Designing a minibinder against a DUF370 protein

How can a small protein cover a surface that mixes greasy side chains, charged groups and a backbone able to form hydrogen bonds? That is the problem posed by this site on a DUF370 domain-containing protein from Bacillota. All structures and binding outcomes here come from computation, and none has been measured.

The target sequence: MFLHLGADVMIPKQDIIAILDVYTGLVDPTRDFLKMARSQGLVETIGEEEKVRTYVITTDAVYLSPISCGTLKKRAGVSQPGRIDM

The starting binder, 71 residues long: DNNGKIVTVDTLRAFLEANLKIAKDIKKLISDKTSKKMKKLLKKFVKMLKKSAKEYKKLMKALGGGSFLNQ

Structure prediction before any mutation:
């Protein structure tokens, strides 16, 4: 019952709180949240920063994934807890 | 030439609703499994999303200030 976020990173689906498109990170509340998360060491970048497509908020960390938001939501089952439409 | 998109009440309403939806979903899913550090951070995020939604609401009132509309 795991979601693959890229490389060898696997997260239990039940630990996922939100899956946000990278364009959501351009909106001030989300950008400020990510800045605070980085300052507290809670951000895990998977692969290269410039290839990040999706922010995956979990119970323990925020993962920056190169896998598209649509693909991750499909894999997670959009009706499951921790999903964000679109 | 007005190549700026007109900001409408409908556009601001969509932003308002998106911010409130994200805030609601996050608040619903915070649990005892959520680490103390992440829980504190997510509560701040929810507050920021709600604050942003209030700003969109103020803009909607300013744009919807069609007080010149007679009944």
């Amino acid at each position: 019952m795991f979601l693959h976020l890229g490389a060898d990173v696997m997260i239990p689906k039940q630990d996922i709180i939100a899956i946000l498109d990278v364009y959501t990170g351009l909106v001030d509340p989300t950008r400020d949240f990510l800045k605070m998360a980085r300052s507290q060491g809670l951000v895990e970048t998977i692969g290269e920063e410039e290839k990040v497509r999706t922010y995956v908020i979990t119970t323990d960390a925020v993962y920056l994934s190169p896998i598209s938001c649509g693909t991750l939501k499909k894999r997670a089952g959009v009706s499951q807890p921790g999903r964000i439409d679109m | 030439d007005n190549n700026g998109k007109i900001v409408t009440v409908d556009t601001l309403r969509a932003f308002l609703e998106a911010n409130l939806k994200i805030a609601k979903d996050i608040k619903k899913l915070i649990s005892d499994k959520t680490s103390k550090k992440m829980k504190k951070l997510l509560k701040k995020f929810v507050k920021m999303l709600k604050k942003s939604a209030k700003e969109y609401k103020k803009l909607m009132k300013a744009l919807g200030g069609g007080s010149f509309l007679n009944q």

Each variant mutates the current lead, the best binder so far, and is compared with it. Residues belong to the binder unless marked as the target's.

What happens on changing aspartate 1 to asparagine, threonine 8 to valine and threonine 11 to serine? The set is predicted to boost binding greatly and becomes the current lead. The binder shifts, and Val8 rests on target Ile19 and Lys73, where threonine had no lasting contact. Ile6 gains nonpolar contacts and Val7 forms a backbone hydrogen bond with target Ile17. Asn1 stays free and Ser11 only grazes the surface, so the newly docked strand probably explains the gain, though no mutation is isolated.

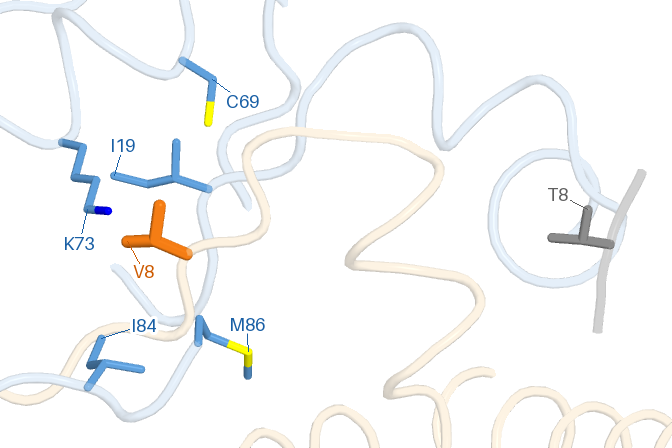
Threonine 8 to valine near target Ile19 and Lys73, with the old binder laid onto the new pose, the old side chain gray, the new orange and target residues blue. Here and below, any dashes link polar atoms that lie close in one sampled model; some don't hold up in repeat predictions, and the text doesn't count them.

How about glycine 4 to histidine, phenylalanine 15 to leucine and methionine 48 to leucine? The modelled interaction gets much weaker. Met48 covers target Pro29, Asp32, Phe33 and Met36, whereas leucine reaches only the proline. Position 15 trades target Thr24 and Val27 for Gly25, position 4 remains free, and the shifted binder loses strand contacts.

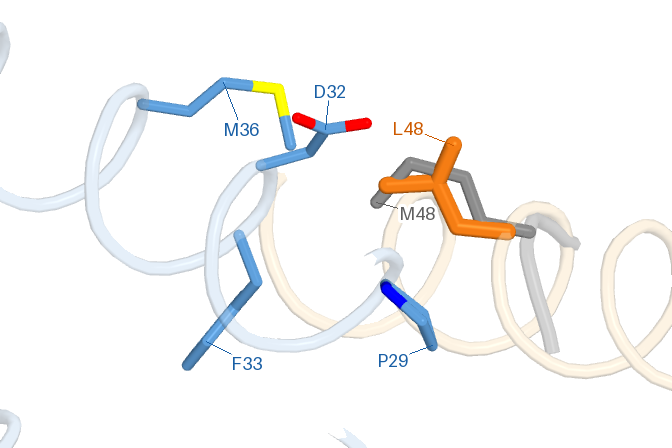
Methionine 48 to leucine, with target Pro29, Asp32, Phe33 and Met36.

What follows from aspartate 25 to asparagine, leucine 41 to methionine and leucine 42 to tyrosine? This variant is a far poorer predicted binder. Met41 keeps most of leucine's contacts, and Asn25 and Tyr42 add hydrogen bonds to the target backbone. However, Thr34 and Ser35 lose their hold on target Thr59, perhaps because the bulky tyrosine displaces their loop.

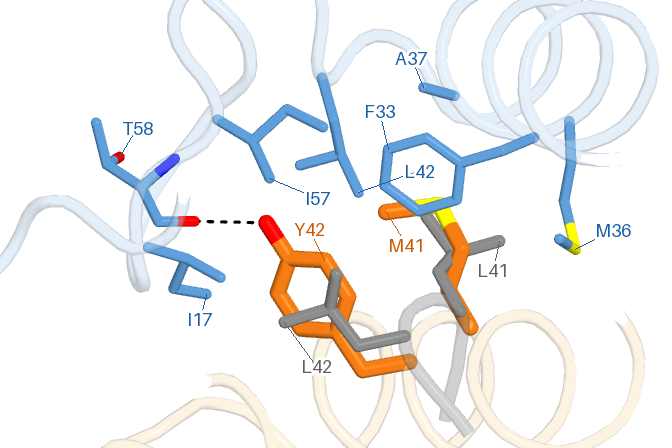
Leucine 41 to methionine and leucine 42 to tyrosine, with target Phe33, Ile57 and Thr58.

Where do aspartate 10 to glutamate, leucine 29 to alanine and phenylalanine 45 to histidine take the design? They are predicted to diminish binding sharply. Position 10 loses its salt bridge to target Lys73 and the strand slips, although Ala29 still meets target Ile17. His45 hydrogen bonds to target Thr30 but gives up target Leu20, and a polar ring may suit this greasy patch poorly.

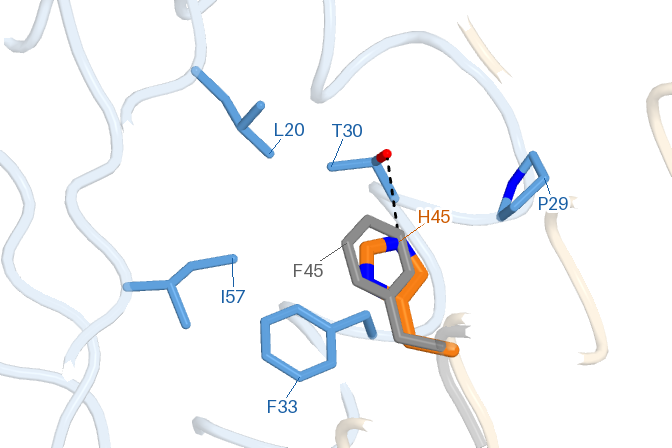
Phenylalanine 45 to histidine, with target Leu20, Pro29, Thr30 and Phe33.

What comes of isoleucine 6 to methionine, valine 8 to isoleucine and phenylalanine 15 to leucine? The combination is predicted to be very damaging. Positions 6 and 8 both leave target Ile19, Val7 loses its backbone pairing, and Leu15 merely brushes target Val27, on which phenylalanine rested.

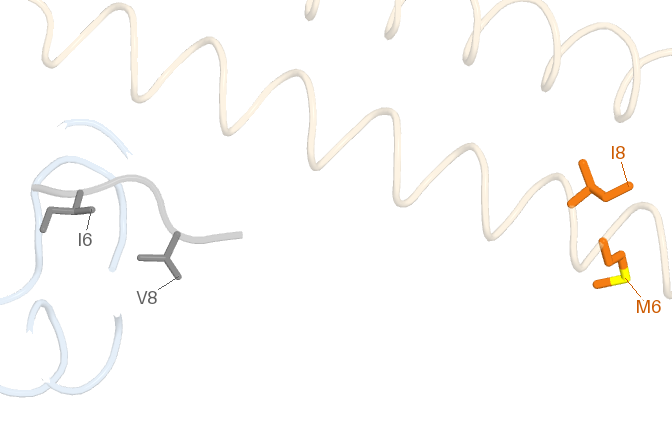
Isoleucine 6 to methionine and valine 8 to isoleucine, with the old binder laid onto the new pose.

How does the binder fare with serine 11 to asparagine, leucine 29 to threonine and methionine 48 to phenylalanine? Predicted binding falls steeply. Thr29 retains target Ile17, but Asn11 loses serine's faint contacts and Phe48 misses target Phe33. Since leucine at 48 also misses it, methionine's flexible, unbranched chain may fit best.

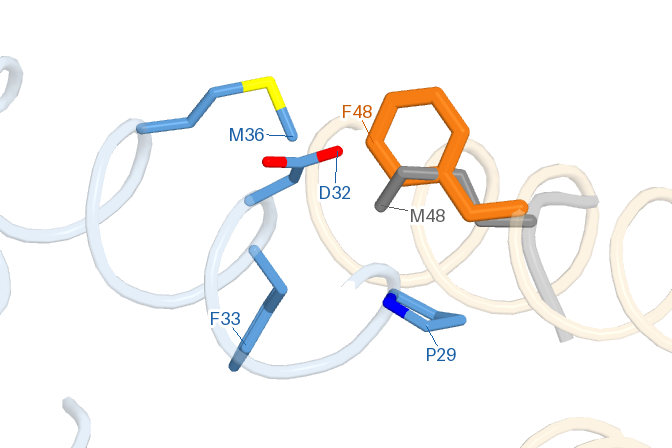
Methionine 48 to phenylalanine, with target Pro29, Asp32, Phe33 and Met36.

What about asparagine 2 to tyrosine, valine 7 to phenylalanine and lysine 33 to leucine? The result is a much poorer predicted binder. Phe7 preserves the backbone pairing and Tyr2 finds target Gln14. Leu33 touches target Thr59 but cannot replace lysine's salt bridge to target Asp15, and the Asp10 bridge also goes, so lost charge pairing is a plausible cause.

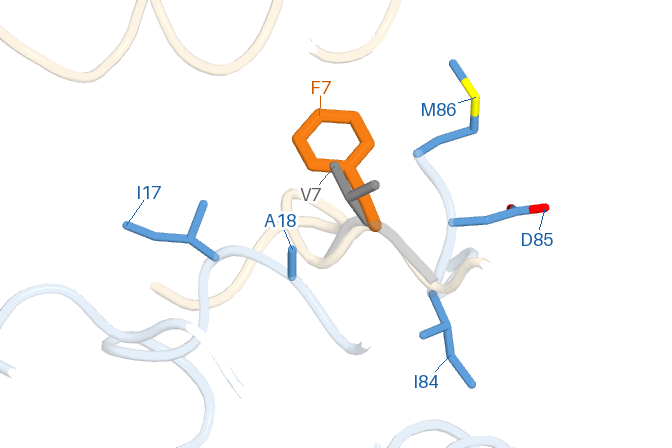
Valine 7 to phenylalanine, with target Ile17 and Ala18.

What is the effect of asparagine 2 to tryptophan, threonine 34 to glutamine and methionine 38 to glutamate? The modelled interaction becomes far weaker. Met38 nestles among target Leu42, Thr59, Ala61 and Val62, while Glu38 lies beside target Asp60, where like charges probably repel. Gln34 hardly reaches target Thr59, and new backbone bonds from Trp2 do not compensate.

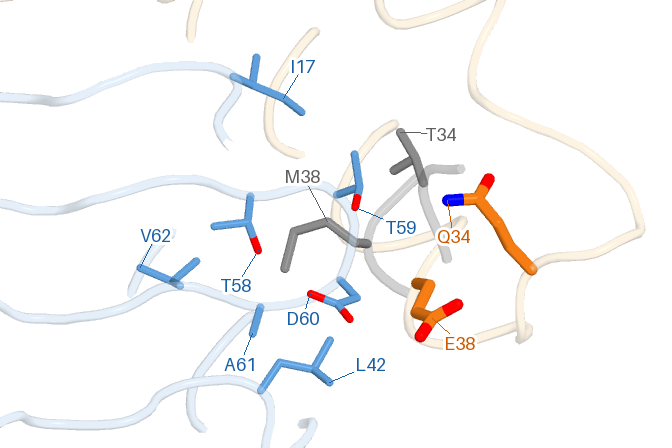
Methionine 38 to glutamate and threonine 34 to glutamine, with target Leu42, Thr59 and Asp60.

How do glycine 4 to serine, isoleucine 6 to methionine and aspartate 25 to glutamate play out? Together they are predicted to diminish binding greatly. Position 4 stays free and Glu25 picks up target Ile84, but Met6 abandons target Ile16, Ala18 and Ile19. The strand unpairs in both variants carrying Met6, suggesting that methionine anchors it poorly.

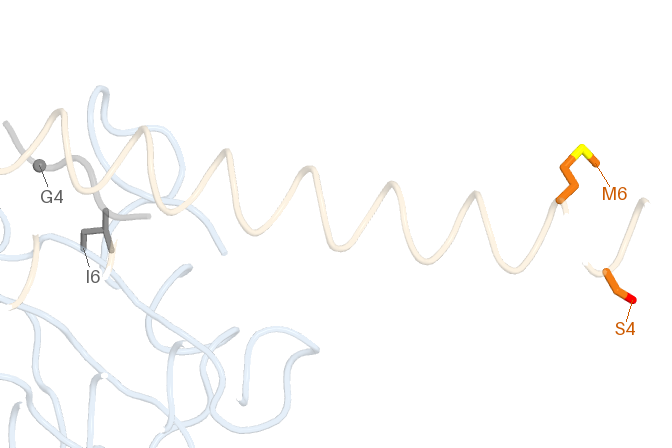
Isoleucine 6 to methionine and glycine 4 to serine, with the old binder laid onto the new pose.

What does lysine 44 to alanine do? It is predicted to be tolerated, with no real gain, so the current lead stands. Lysine leans on target Met36 and alanine scarcely reaches it, implying that this contact contributes little.

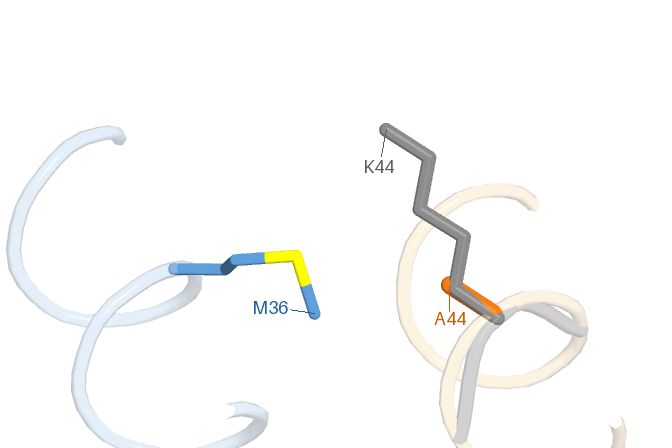
Lysine 44 to alanine, with target Met36.

What results from isoleucine 6 to tryptophan, leucine 12 to alanine and isoleucine 22 to tyrosine? This set is predicted to be severely damaging. Trp6 trades target Ala18 for Lys13, Ile17 and Ala76, Ala12 keeps target Tyr23 but loses Val27, and position 22 remains off the interface. These contacts do not clearly explain so large a drop.

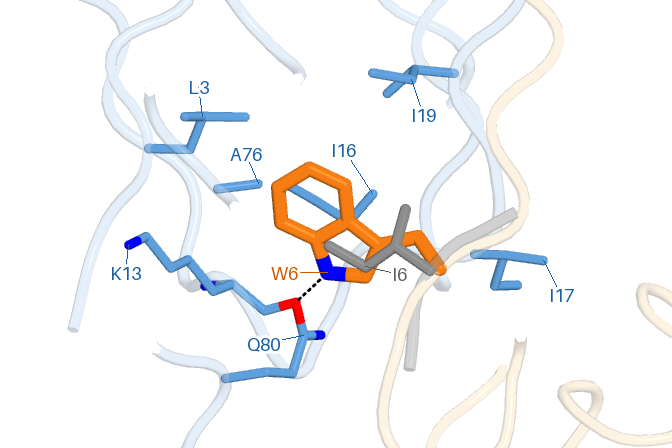
Isoleucine 6 to tryptophan, with target Lys13, Ile16, Ile19 and Ala76.

And lysine 44 to leucine? The modelled interaction is essentially unchanged, and the mutation is not kept. Leucine lies against target Met36 as lysine does, so extra greasiness seems to earn nothing here.

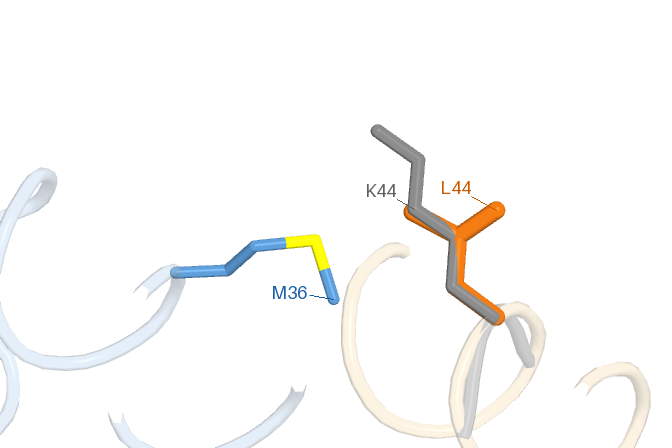
Lysine 44 to leucine, with target Met36.

How does the design respond to valine 7 to leucine, leucine 12 to methionine and lysine 21 to tyrosine? It becomes a far poorer predicted binder. Leu7 maintains the pairing, Met12 adds target Leu26, and position 21 stays clear of the target, so the contacts offer no explanation. Valine's preference for strand conformations may matter.

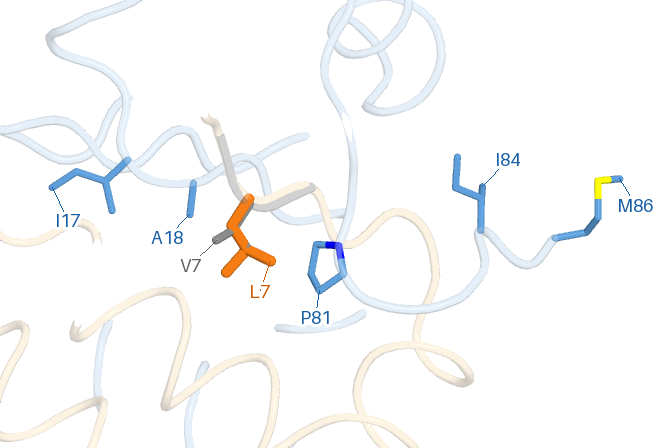
Valine 7 to leucine, with target Ile17 and Ala18.

What happens with serine 11 to leucine, serine 35 to leucine and leucine 41 to histidine? The mutations are predicted to be highly damaging. The variant cannot be placed reliably, so its contacts are unknown. In the current lead, Ser11 skims target Asp21, Ser35 bonds to the backbone of target Thr59, and Leu41 covers target Phe33, Met36 and Ala37, a patch that polar histidine may suit poorly.

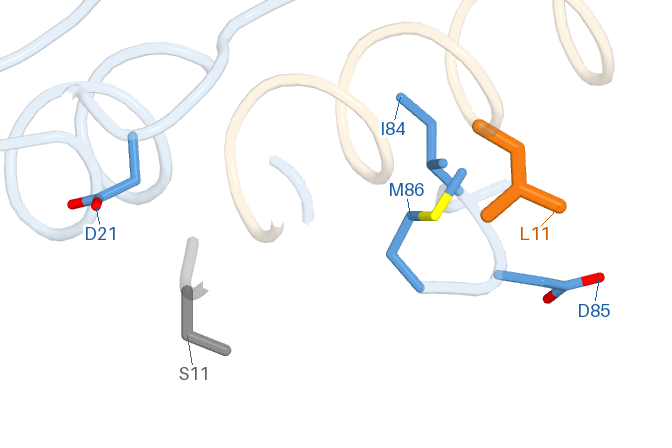
Serine 11 to leucine near target Asp21 and Met86, with the variant laid onto the earlier design's pose.

What does alanine 18 to asparagine bring? It is predicted to be advantageous, and this variant becomes the current lead. Neither side chain holds a steady contact with the target, which leaves the gain unexplained.

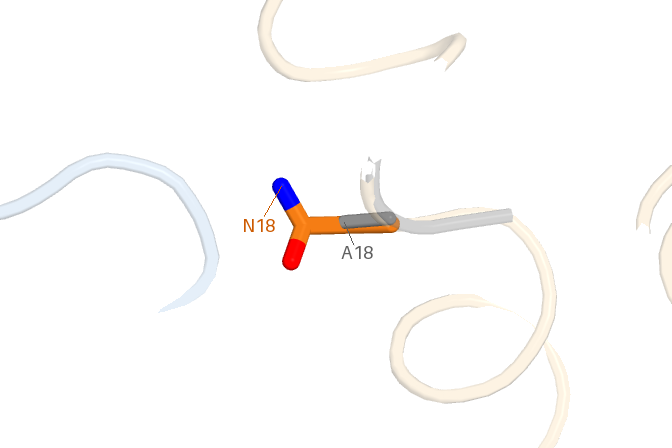
Alanine 18 to asparagine, with no target residue near enough to draw.

How about isoleucine 6 to phenylalanine, leucine 12 to alanine and lysine 37 to phenylalanine? Predicted binding stays about level, and the current lead is retained. Phe6 keeps target Ile16 and Ile19, Phe37 meets target Leu42 as lysine did, and Ala12 again loses target Val27. That hints that Trp6 or Tyr22, more than Ala12, caused the drop when those three came together.

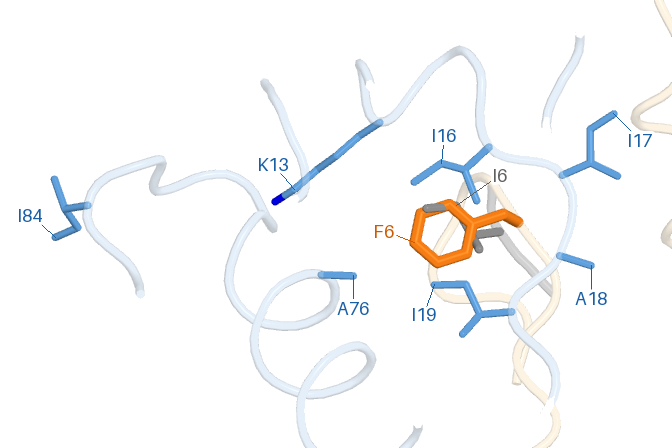
Isoleucine 6 to phenylalanine, with target Ile16, Ile17, Ile19 and Ala76.

What follows from valine 8 to isoleucine, asparagine 19 to glutamine and aspartate 25 to glutamate? The modelled interaction gets stronger, and all three are carried forward. Ile8 keeps target Ile19 and Lys73 and adds backbone bonds to Ile84 and Met86 in the target's tail. At previously free positions, Glu25 meets target Ile84 and Gln19 brushes target Val27 and Pro29. Engaging the tail probably helps. Ile8 and Glu25 each appeared earlier in a losing variant with Met6, showing how companions can obscure a mutation's worth.

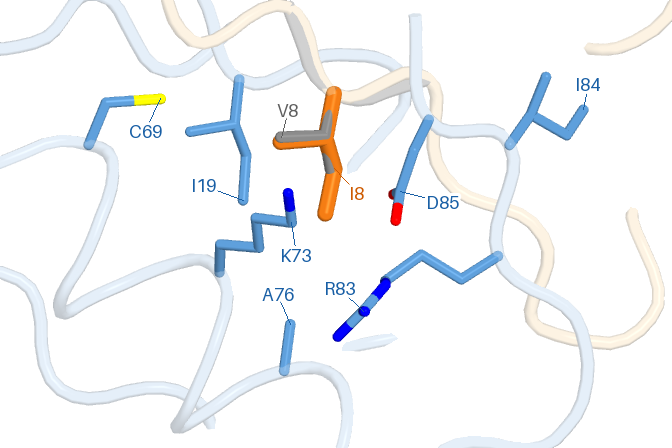
Valine 8 to isoleucine, with target Ile19, Lys73, Arg83 and Ile84.

What comes of alanine 14 to isoleucine, leucine 42 to lysine and leucine 49 to phenylalanine? They are predicted to diminish binding greatly, and none is kept. No dependable arrangement of the complex emerges, so the new contacts are unknown. In the current lead, Ala14 rests on target Met86, Leu42 on target Phe33 and Leu49 on target Pro29. Lysine would bring a charge to that nonpolar patch, and the two bulkier side chains may crowd their partners, but the three effects cannot be separated.

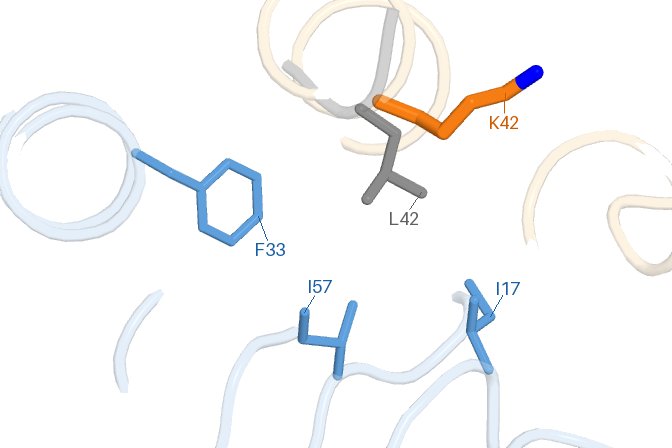
Leucine 42 to lysine, with target Ile17, Phe33 and Ile57.

The best design overall is the current lead, a far better predicted binder than the start. It differs from the start by carrying Asn1, Ile8, Ser11, Asn18, Gln19 and Glu25.

Its sequence: NNNGKIVIVDSLRAFLENQLKIAKEIKKLISDKTSKKMKKLLKKFVKMLKKSAKEYKKLMKALGGGSFLNQ

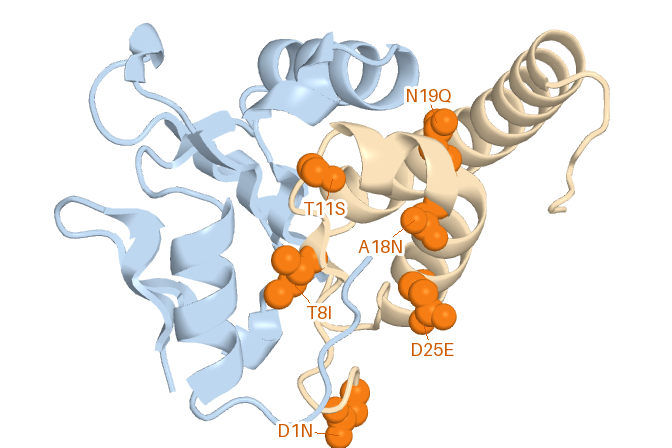
The final complex, with the target pale blue, the binder pale orange and side chains that differ from the start as orange spheres.

What, then, does this target want? The predictions favor a nonpolar binder strand whose backbone pairs with target Ile17, Ile19 and Asp21 through Val7 and Val9, and with the target's tail through Ile6 and Ile8. Position 8 suits valine or isoleucine, and position 6 isoleucine or possibly phenylalanine. Asp10 and Lys33 supply opposite charges for target Lys73 and Asp15, Phe15 covers target Val27, and small, polar Ser35 holds target Thr59. Asparagine is favored at 18 for unclear reasons.

On the second helix, the predictions favor hydrophobic Met38 against target Leu42, and the binder's Leu41, Leu42, Phe45 and Met48 around target Phe33, while position 44 is permissive. They argue against charged or polar groups on that face, lost salt bridges, methionine or tryptophan at 6, and larger residues at 7, although these warnings all rest on mutations made in combination.